# Fitting a nanobody to a DUF4258 protein

A surface that mixes positive charges with exposed hydrocarbon and aromatic rings asks two things of a binder: polar partners for the charges and a close fit over the rest. The target here, a DUF4258 domain-containing protein from Saganbacteria, offered such a surface to a nanobody. All structures and outcomes below were computed, and none was measured in an experiment.

Target sequence: MLVYHPHAEKQLTERGIAKAEVERVINKPHQVLTTGIPGRQVAQKILSKGGKRFLYRVVYAIENTTKIVITAYRTSKIKKYLREVYNEG

Starting nanobody: EVQLQESGGGLVQAGGSLRLSCAASGRTSIIDFMGWFRQAPGKEREFVAEISSDGSYIYYADSVKGRFTISRDNAKNTVYLQMNSLKPEDTAVYYCAAFNFEDGIYKYWGQGTQVTVSS

Predicted starting complex, target first:
Amino acid sequence: MLVYHPHAEKQLTERGIAKAEVERVINKPHQVLTTGIPGRQVAQKILSKGGKRFLYRVVYAIENTTKIVITAYRTSKIKKYLREVYNEG
Amino acid sequence: EVQLQESGGGLVQAGGSLRLSCAASGRTSIIDFMGWFRQAPGKEREFVAEISSDGSYIYYADSVKGRFTISRDNAKNTVYLQMNSLKPEDTAVYYCAAFNFEDGIYKYWGQGTQVTVSS
């Protein structure tokens, strides 16, 4: 079950990120990064939008079986992250 | 490009209070969260608290919830940690840290400030 913190609602609107895109990242991420914060994760995935590739990152907390979206971010600077995926993966 | 400077550490008796400060400078516009971590000798660094840049999201570790309060002064680019009802178990070096979404991790760290709680 996916729930959005009020902060996330604001950030998604300001950054033009659709909840459907957030769902695609959270449900099948390319990577999940650990933050050293119990119950809090960062999922990331490369998605295409308008013929251009973007890295999406979603910060969320887990309570029982509920995922609470805290914020999301999108960047076209994916070259660095593609190297990290290949090197780690 | 982000510098963090902690202050406010010291020696305090159990049950007492301290207020830590963390001033951010440099490219502060890239900071999405600021937080506090701590490390006691021989232990791994652990999360304490974090606050979003607009102050709307605050999260605490269970061990400090109800005793510690994180807050910020946006005009000064400064984050505070009010520590009440201190216990000897709170003794550690406290680090201020900053998170930006481009890196996806807490990348920027202060040098730390010592907090010692005597019984």
């Amino acid at each position: 079950m996916l729930v959005y913190h009020p902060h996330a609602e604001k950030q998604l609107t300001e950054r033009g990120i659709a909840k459907a895109e957030v769902e695609r990242v959270i449900n099948k991420p390319h990577q999940v990064l650990t933050t050293g914060i119990p119950g809090r994760q960062v999922a990331q995935k490369i998605l295409s939008k308008g013929g251009k590739r973007f890295l999406y990152r979603v910060v969320y907390a887990i309570e029982n079986t509920t995922k609470i979206v805290i914020t999301a971010y999108r960047t076209s600077k994916i070259k660095k992250y593609l190297r990290e995926v290949y090197n780690e993966g | 490009e982000v510098q963090l400077q902690e202050s406010g550490g010291g020696l305090v008796q159990a049950g007492g209070s301290l207020r830590l400060s963390c001033a951010a400078s440099g490219r502060t516009s890239i900071i999405d969260f600021m937080g506090w971590f701590r490390q006691a000798p021989g232990k791994e660094r652990e999360f304490v608290a974090e606050i979003s840049s607009d102050g709307s999201y605050i999260y605490y570790a269970d061990s400090v919830k109800g005793r510690f309060t994180i807050s910020r002064d946006n005009a000064k680019n400064t984050v505070y940690l009010q520590m009440n009802s201190l216990k000897p178990e709170d003794t550690a070096v406290y680090y201020c840290a900053a998170f930006n979404f481009e890196d996806g991790i807490y990348k920027y760290w202060g040098q730390g400030t010592q907090v010692t709680v005597s019984s």

Numbering runs sequentially along each chain, without an antibody numbering scheme. Initially, the nanobody's CDR1 and CDR2 loops met the target's H7, K10, R15, R40 and I70, CDR3 reached R57 and Y73, and framework residues rested against I37.

## Round 1: D32→E

The nanobody's D32, in CDR1, formed a salt bridge with the target's R15. With glutamate there, predicted affinity was higher. E32 kept the bridge and added hydrogen bonds to the target's H7 and T71, probably thanks to its extra methylene of reach. Although the nanobody's F101 lost some contacts, this became the current lead.

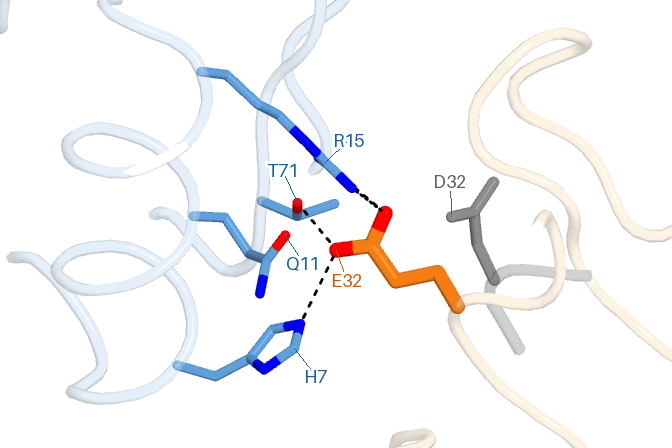
D32→E beside target H7, Q11, R15 and T71, with the old side chain gray, the new one orange and target residues blue. Dashes in these pictures mark polar contacts in a single prediction; the text follows the consensus of the predictions, so the two can differ.

## Round 2: F101→K

F101, in CDR3, lay against the target's R15 and Y73, with a backbone hydrogen bond to the latter. The lysine variant underperformed in silico. It lost Y73 and put a positive charge beside R15, where repulsion was a likely cost.

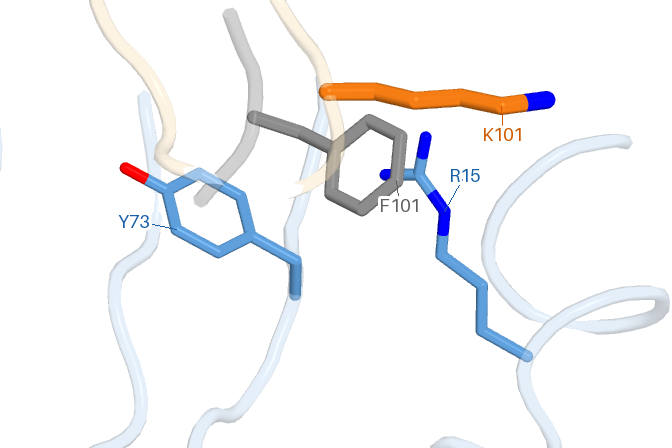
F101→K with target R15 and Y73.

## Round 3: F101→N

Next, the same ring gave way to a small, neutral amide. Predicted affinity was about unchanged, so F101 stayed. Asparagine only grazed the target's R15 and Y73, suggesting that the ring was dispensable, though new contacts elsewhere may have compensated.

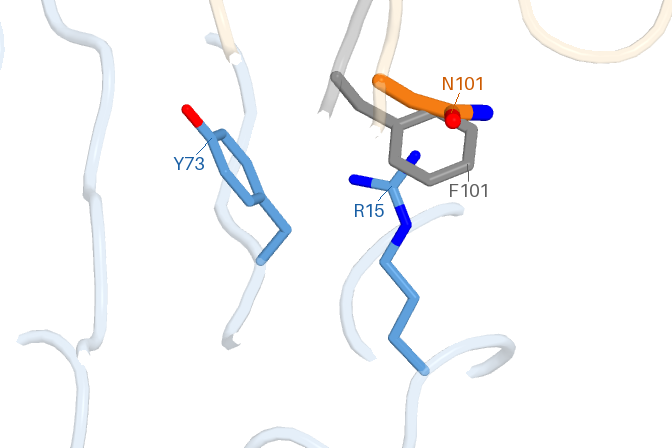
F101→N with target R15 and Y73.

## Round 4: G104→K

G104, in CDR3, hydrogen-bonded through its backbone to the target's Y73. Lysine made a poorer predicted binder. It reached the target's L33 and formed a salt bridge with E88, but sat near the positive R57, and the Y73 bond disappeared. Repulsion or the loss of glycine's flexibility may have outweighed the gains.

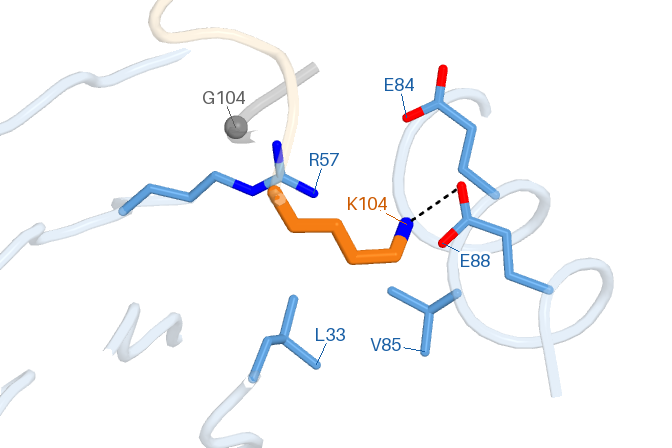
G104→K, with the old binder laid onto the new pose, near target L33, R57, E84, V85 and E88.

## Round 5: F33→Y

The nanobody's F33, in CDR1, nestled against the target's H7, I70 and T71. Adding a hydroxyl was expected to reduce affinity sharply. No reliable binding arrangement emerged, so the cause was uncertain, but the spot may have lacked room for a polar group.

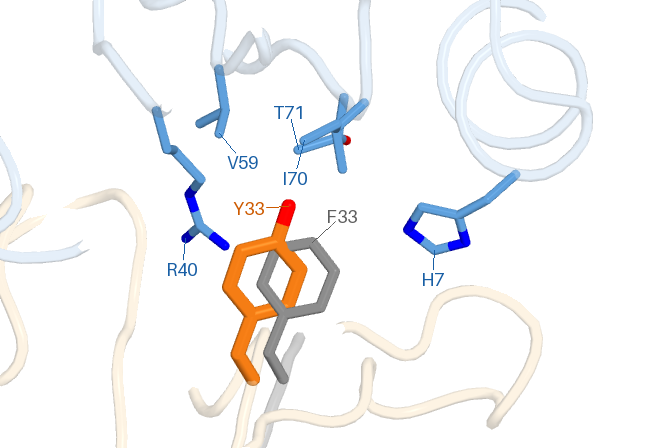
F33→Y with target H7, R40, V59, I70 and T71.

## Round 6: Y57→Q

The nanobody's Y57, in CDR2, covered the target's H5 and I70. The glutamine variant was expected to be a much weaker binder. It could not be placed on the target with confidence; plausibly, a flexible amide could not replace the broad ring.

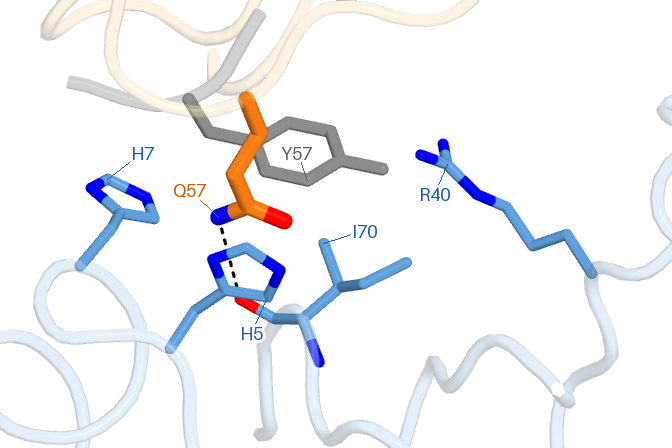
Y57→Q with target H5, H7, R40 and I70.

## Round 7: F101→L

Leucine replaced the ring that touched the target's R15 and Y73. The variant performed about the same in silico and was not kept. It still packed against both residues, again suggesting that aromaticity was unnecessary here.

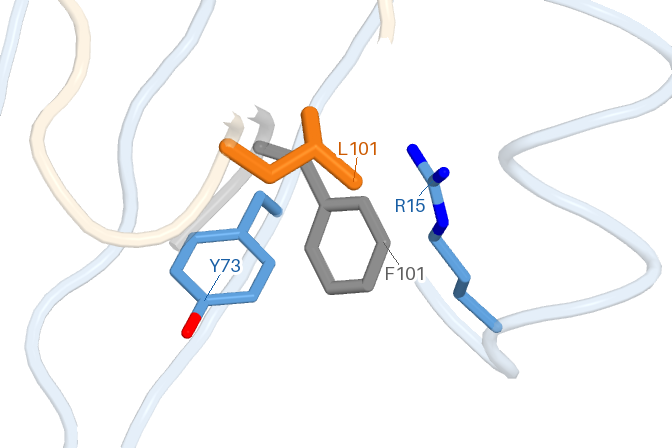
F101→L with target R15 and Y73.

## Round 8: F101→D

This mutation put a negative charge where F101 met the target's R15 and Y73. Predicted affinity was lower. Aspartate formed a salt bridge with R15 but lost Y73. Since the nanobody's E32 already paired with R15, another acid may not have repaid the cost of shedding its water.

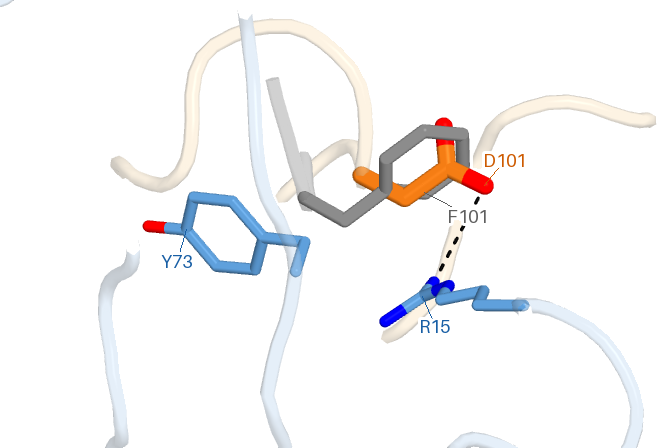
F101→D with target R15 and Y73.

## Round 9: F33→L

Leucine was tried in place of the CDR1 ring that contacted the target's H7, I70 and T71. It underperformed the current lead in silico. Those contacts vanished, leaving only a light touch on the target's R40. Hydrophobicity alone was apparently insufficient without phenylalanine's size and shape.

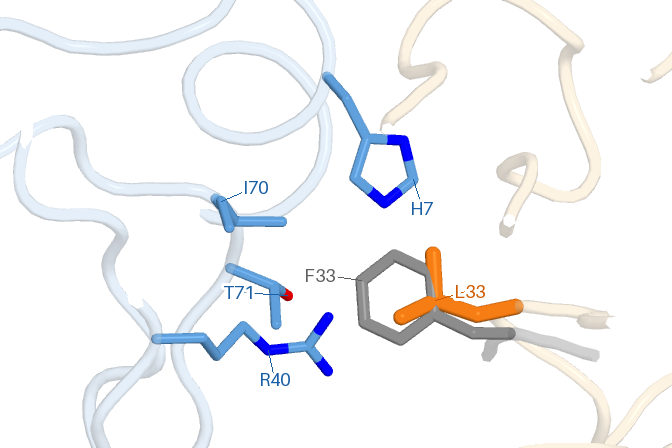
F33→L with target H7, R40, I70 and T71.

## Round 10: F101→P

Proline took the place of F101, the neighbor of the target's R15 and Y73. The mutation was expected to enhance affinity and joined E32 in the current lead. P101 packed on Y73 and made a backbone hydrogen bond to the target's R57, while the nanobody's E102 gained contact with Y73 and E32 with H7 and Q11. Proline's restricted backbone may have held CDR3 in a favorable shape.

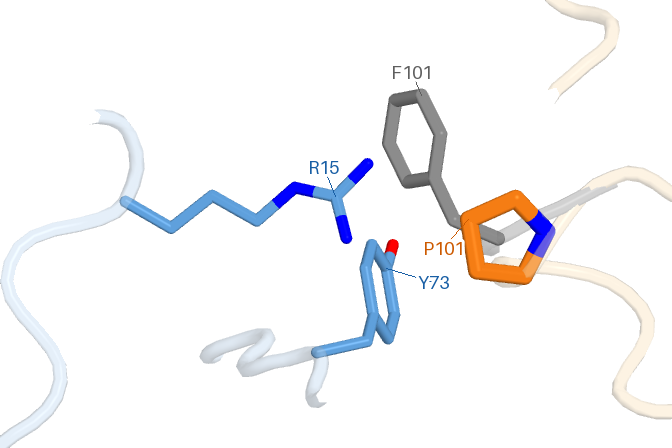
F101→P with target R15 and Y73.

## Round 11: Y57→I

The nanobody's Y57, still lying over the target's H5 and I70, became isoleucine. The result was a poorer predicted binder. Isoleucine touched both residues and H7, but the nanobody's F33 and S52 lost contacts. The branched side chain may have disturbed packing that the flat ring supported.

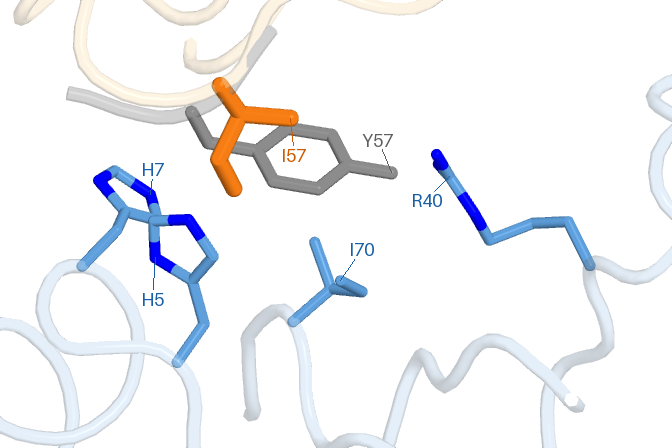
Y57→I with target H5, H7, R40 and I70.

## Round 12: E50→D

E50, in CDR2, formed a salt bridge with the target's R40. The shorter aspartate outperformed it in silico and was carried forward. The bridge remained, and no change in contacts explained the gain. A less flexible acid might have given up less freedom on binding.

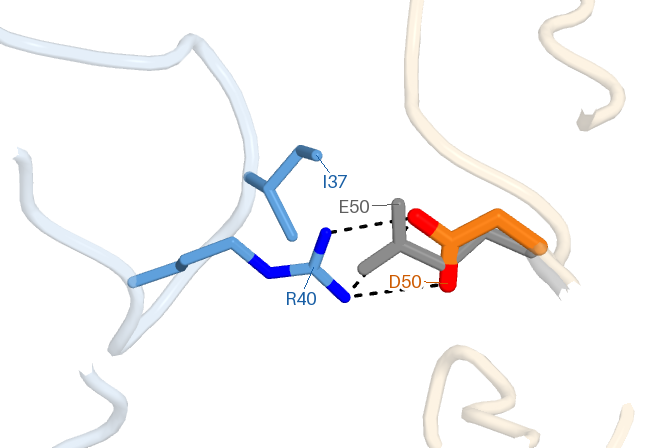
E50→D with target I37 and R40.

## Round 13: D103→E

D103, in CDR3, only skimmed the target's R57. Lengthening it left predicted affinity roughly level, and aspartate was retained. Glutamate merely brushed the target's R57 and Y81, consistent with a peripheral role.

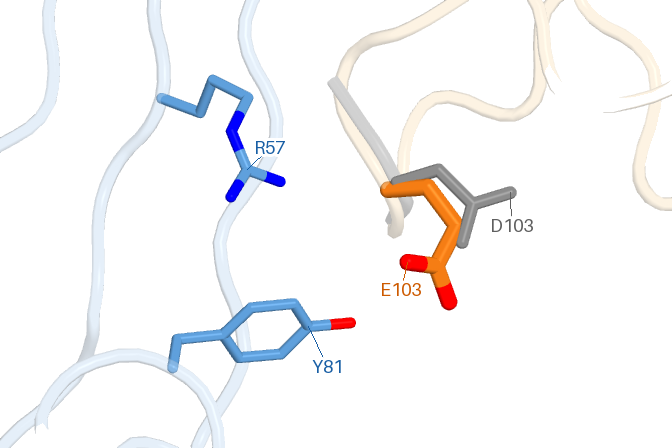
D103→E with target R57 and Y81.

## Round 14: P101→V

P101 rested on the target's Y73 and bonded through its backbone to R57. With valine, predicted affinity was far lower. The Y73 contact survived, but the hydrogen bond did not. Since valine is similar in size, this pointed to backbone geometry as proline's contribution.

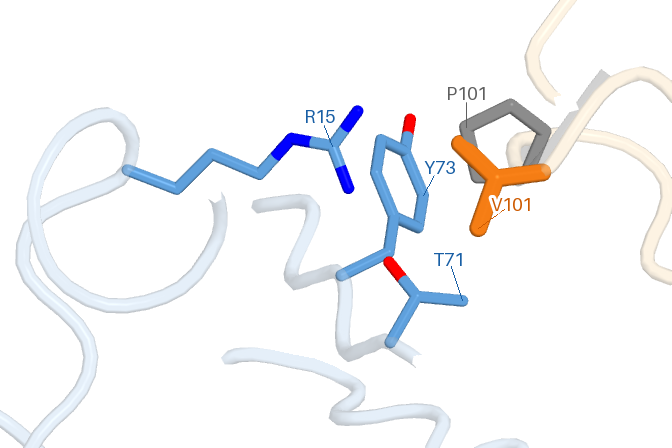
P101→V with target R15, T71 and Y73.

## Round 15: E102→F

E102, in CDR3, also packed on the target's Y73 and made a backbone hydrogen bond to R57. Phenylalanine underperformed by a wide margin in silico. Both interactions gave way to a backbone bond with the target's Y81. The bulky ring may have shifted the loop, and removing an acid near positive residues could have added to the cost.

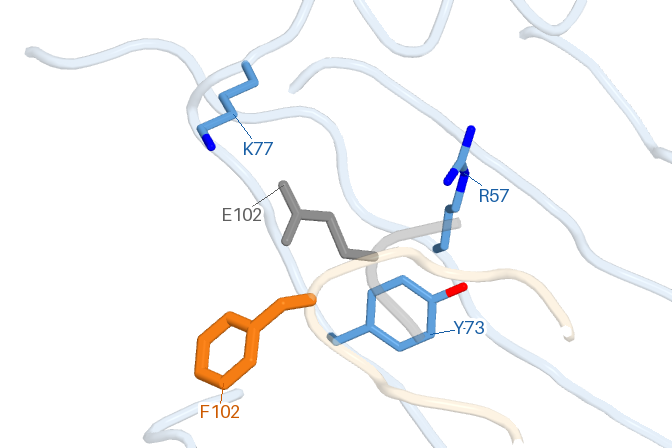
E102→F with target R57, Y73 and K77.

## Round 16: Y57→T

The nanobody's Y57 now hydrogen-bonded to the target's R40 as well as covering H5 and I70. Threonine was expected to give a far weaker binder. The modelled complex was too uncertain to interpret, but threonine was probably too short to do either job.

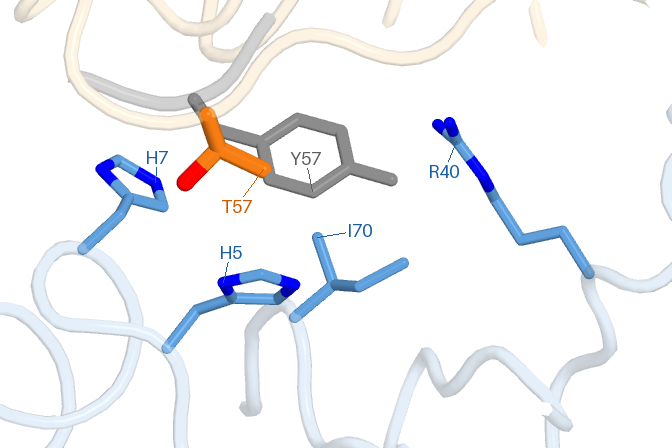
Y57→T with target H5, H7, R40 and I70.

## The resulting design

The best design combined D32→E, E50→D and F101→P. It was a far better predicted binder than the starting nanobody, with a confidently modelled interface.

Final sequence: EVQLQESGGGLVQAGGSLRLSCAASGRTSIIEFMGWFRQAPGKEREFVADISSDGSYIYYADSVKGRFTISRDNAKNTVYLQMNSLKPEDTAVYYCAAFNPEDGIYKYWGQGTQVTVSS

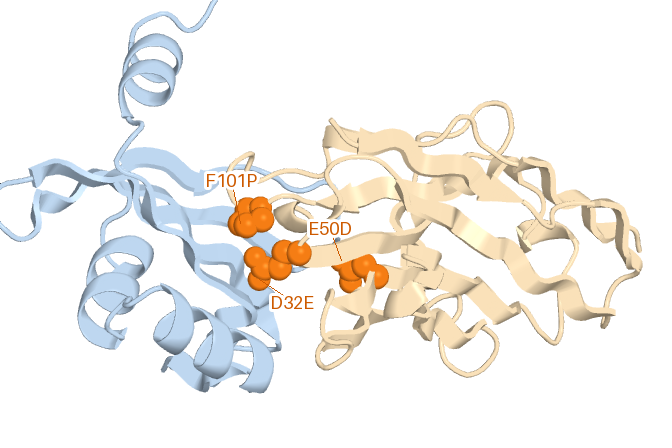
The whole final complex, with the target pale blue, the nanobody pale orange and side chains that differ from the start as orange spheres.

## What this target wants

The predictions favored acids of the appropriate length opposite the target's arginines: glutamate at nanobody position 32 for R15, and aspartate at 50 for R40. Around the target's I70, they favored phenylalanine at nanobody position 33 and tyrosine at 57, where every replacement lowered predicted affinity. In CDR3, they favored proline at 101 and glutamate at 102, with backbones bonded to the target's R57, and glycine over lysine at 104. Position 103 accepted either acid.

The nanobody's D54 also engaged the target's H7 and K10, while its F37, F47, Y59 and Y106 surrounded I37, though none was varied.

The predictions argued against a hydroxyl or a smaller side chain at nanobody position 33, losing the ring at 57, either charge or valine at 101, and phenylalanine at 102. A new salt bridge did not guarantee higher predicted affinity when existing contacts were lost along with it.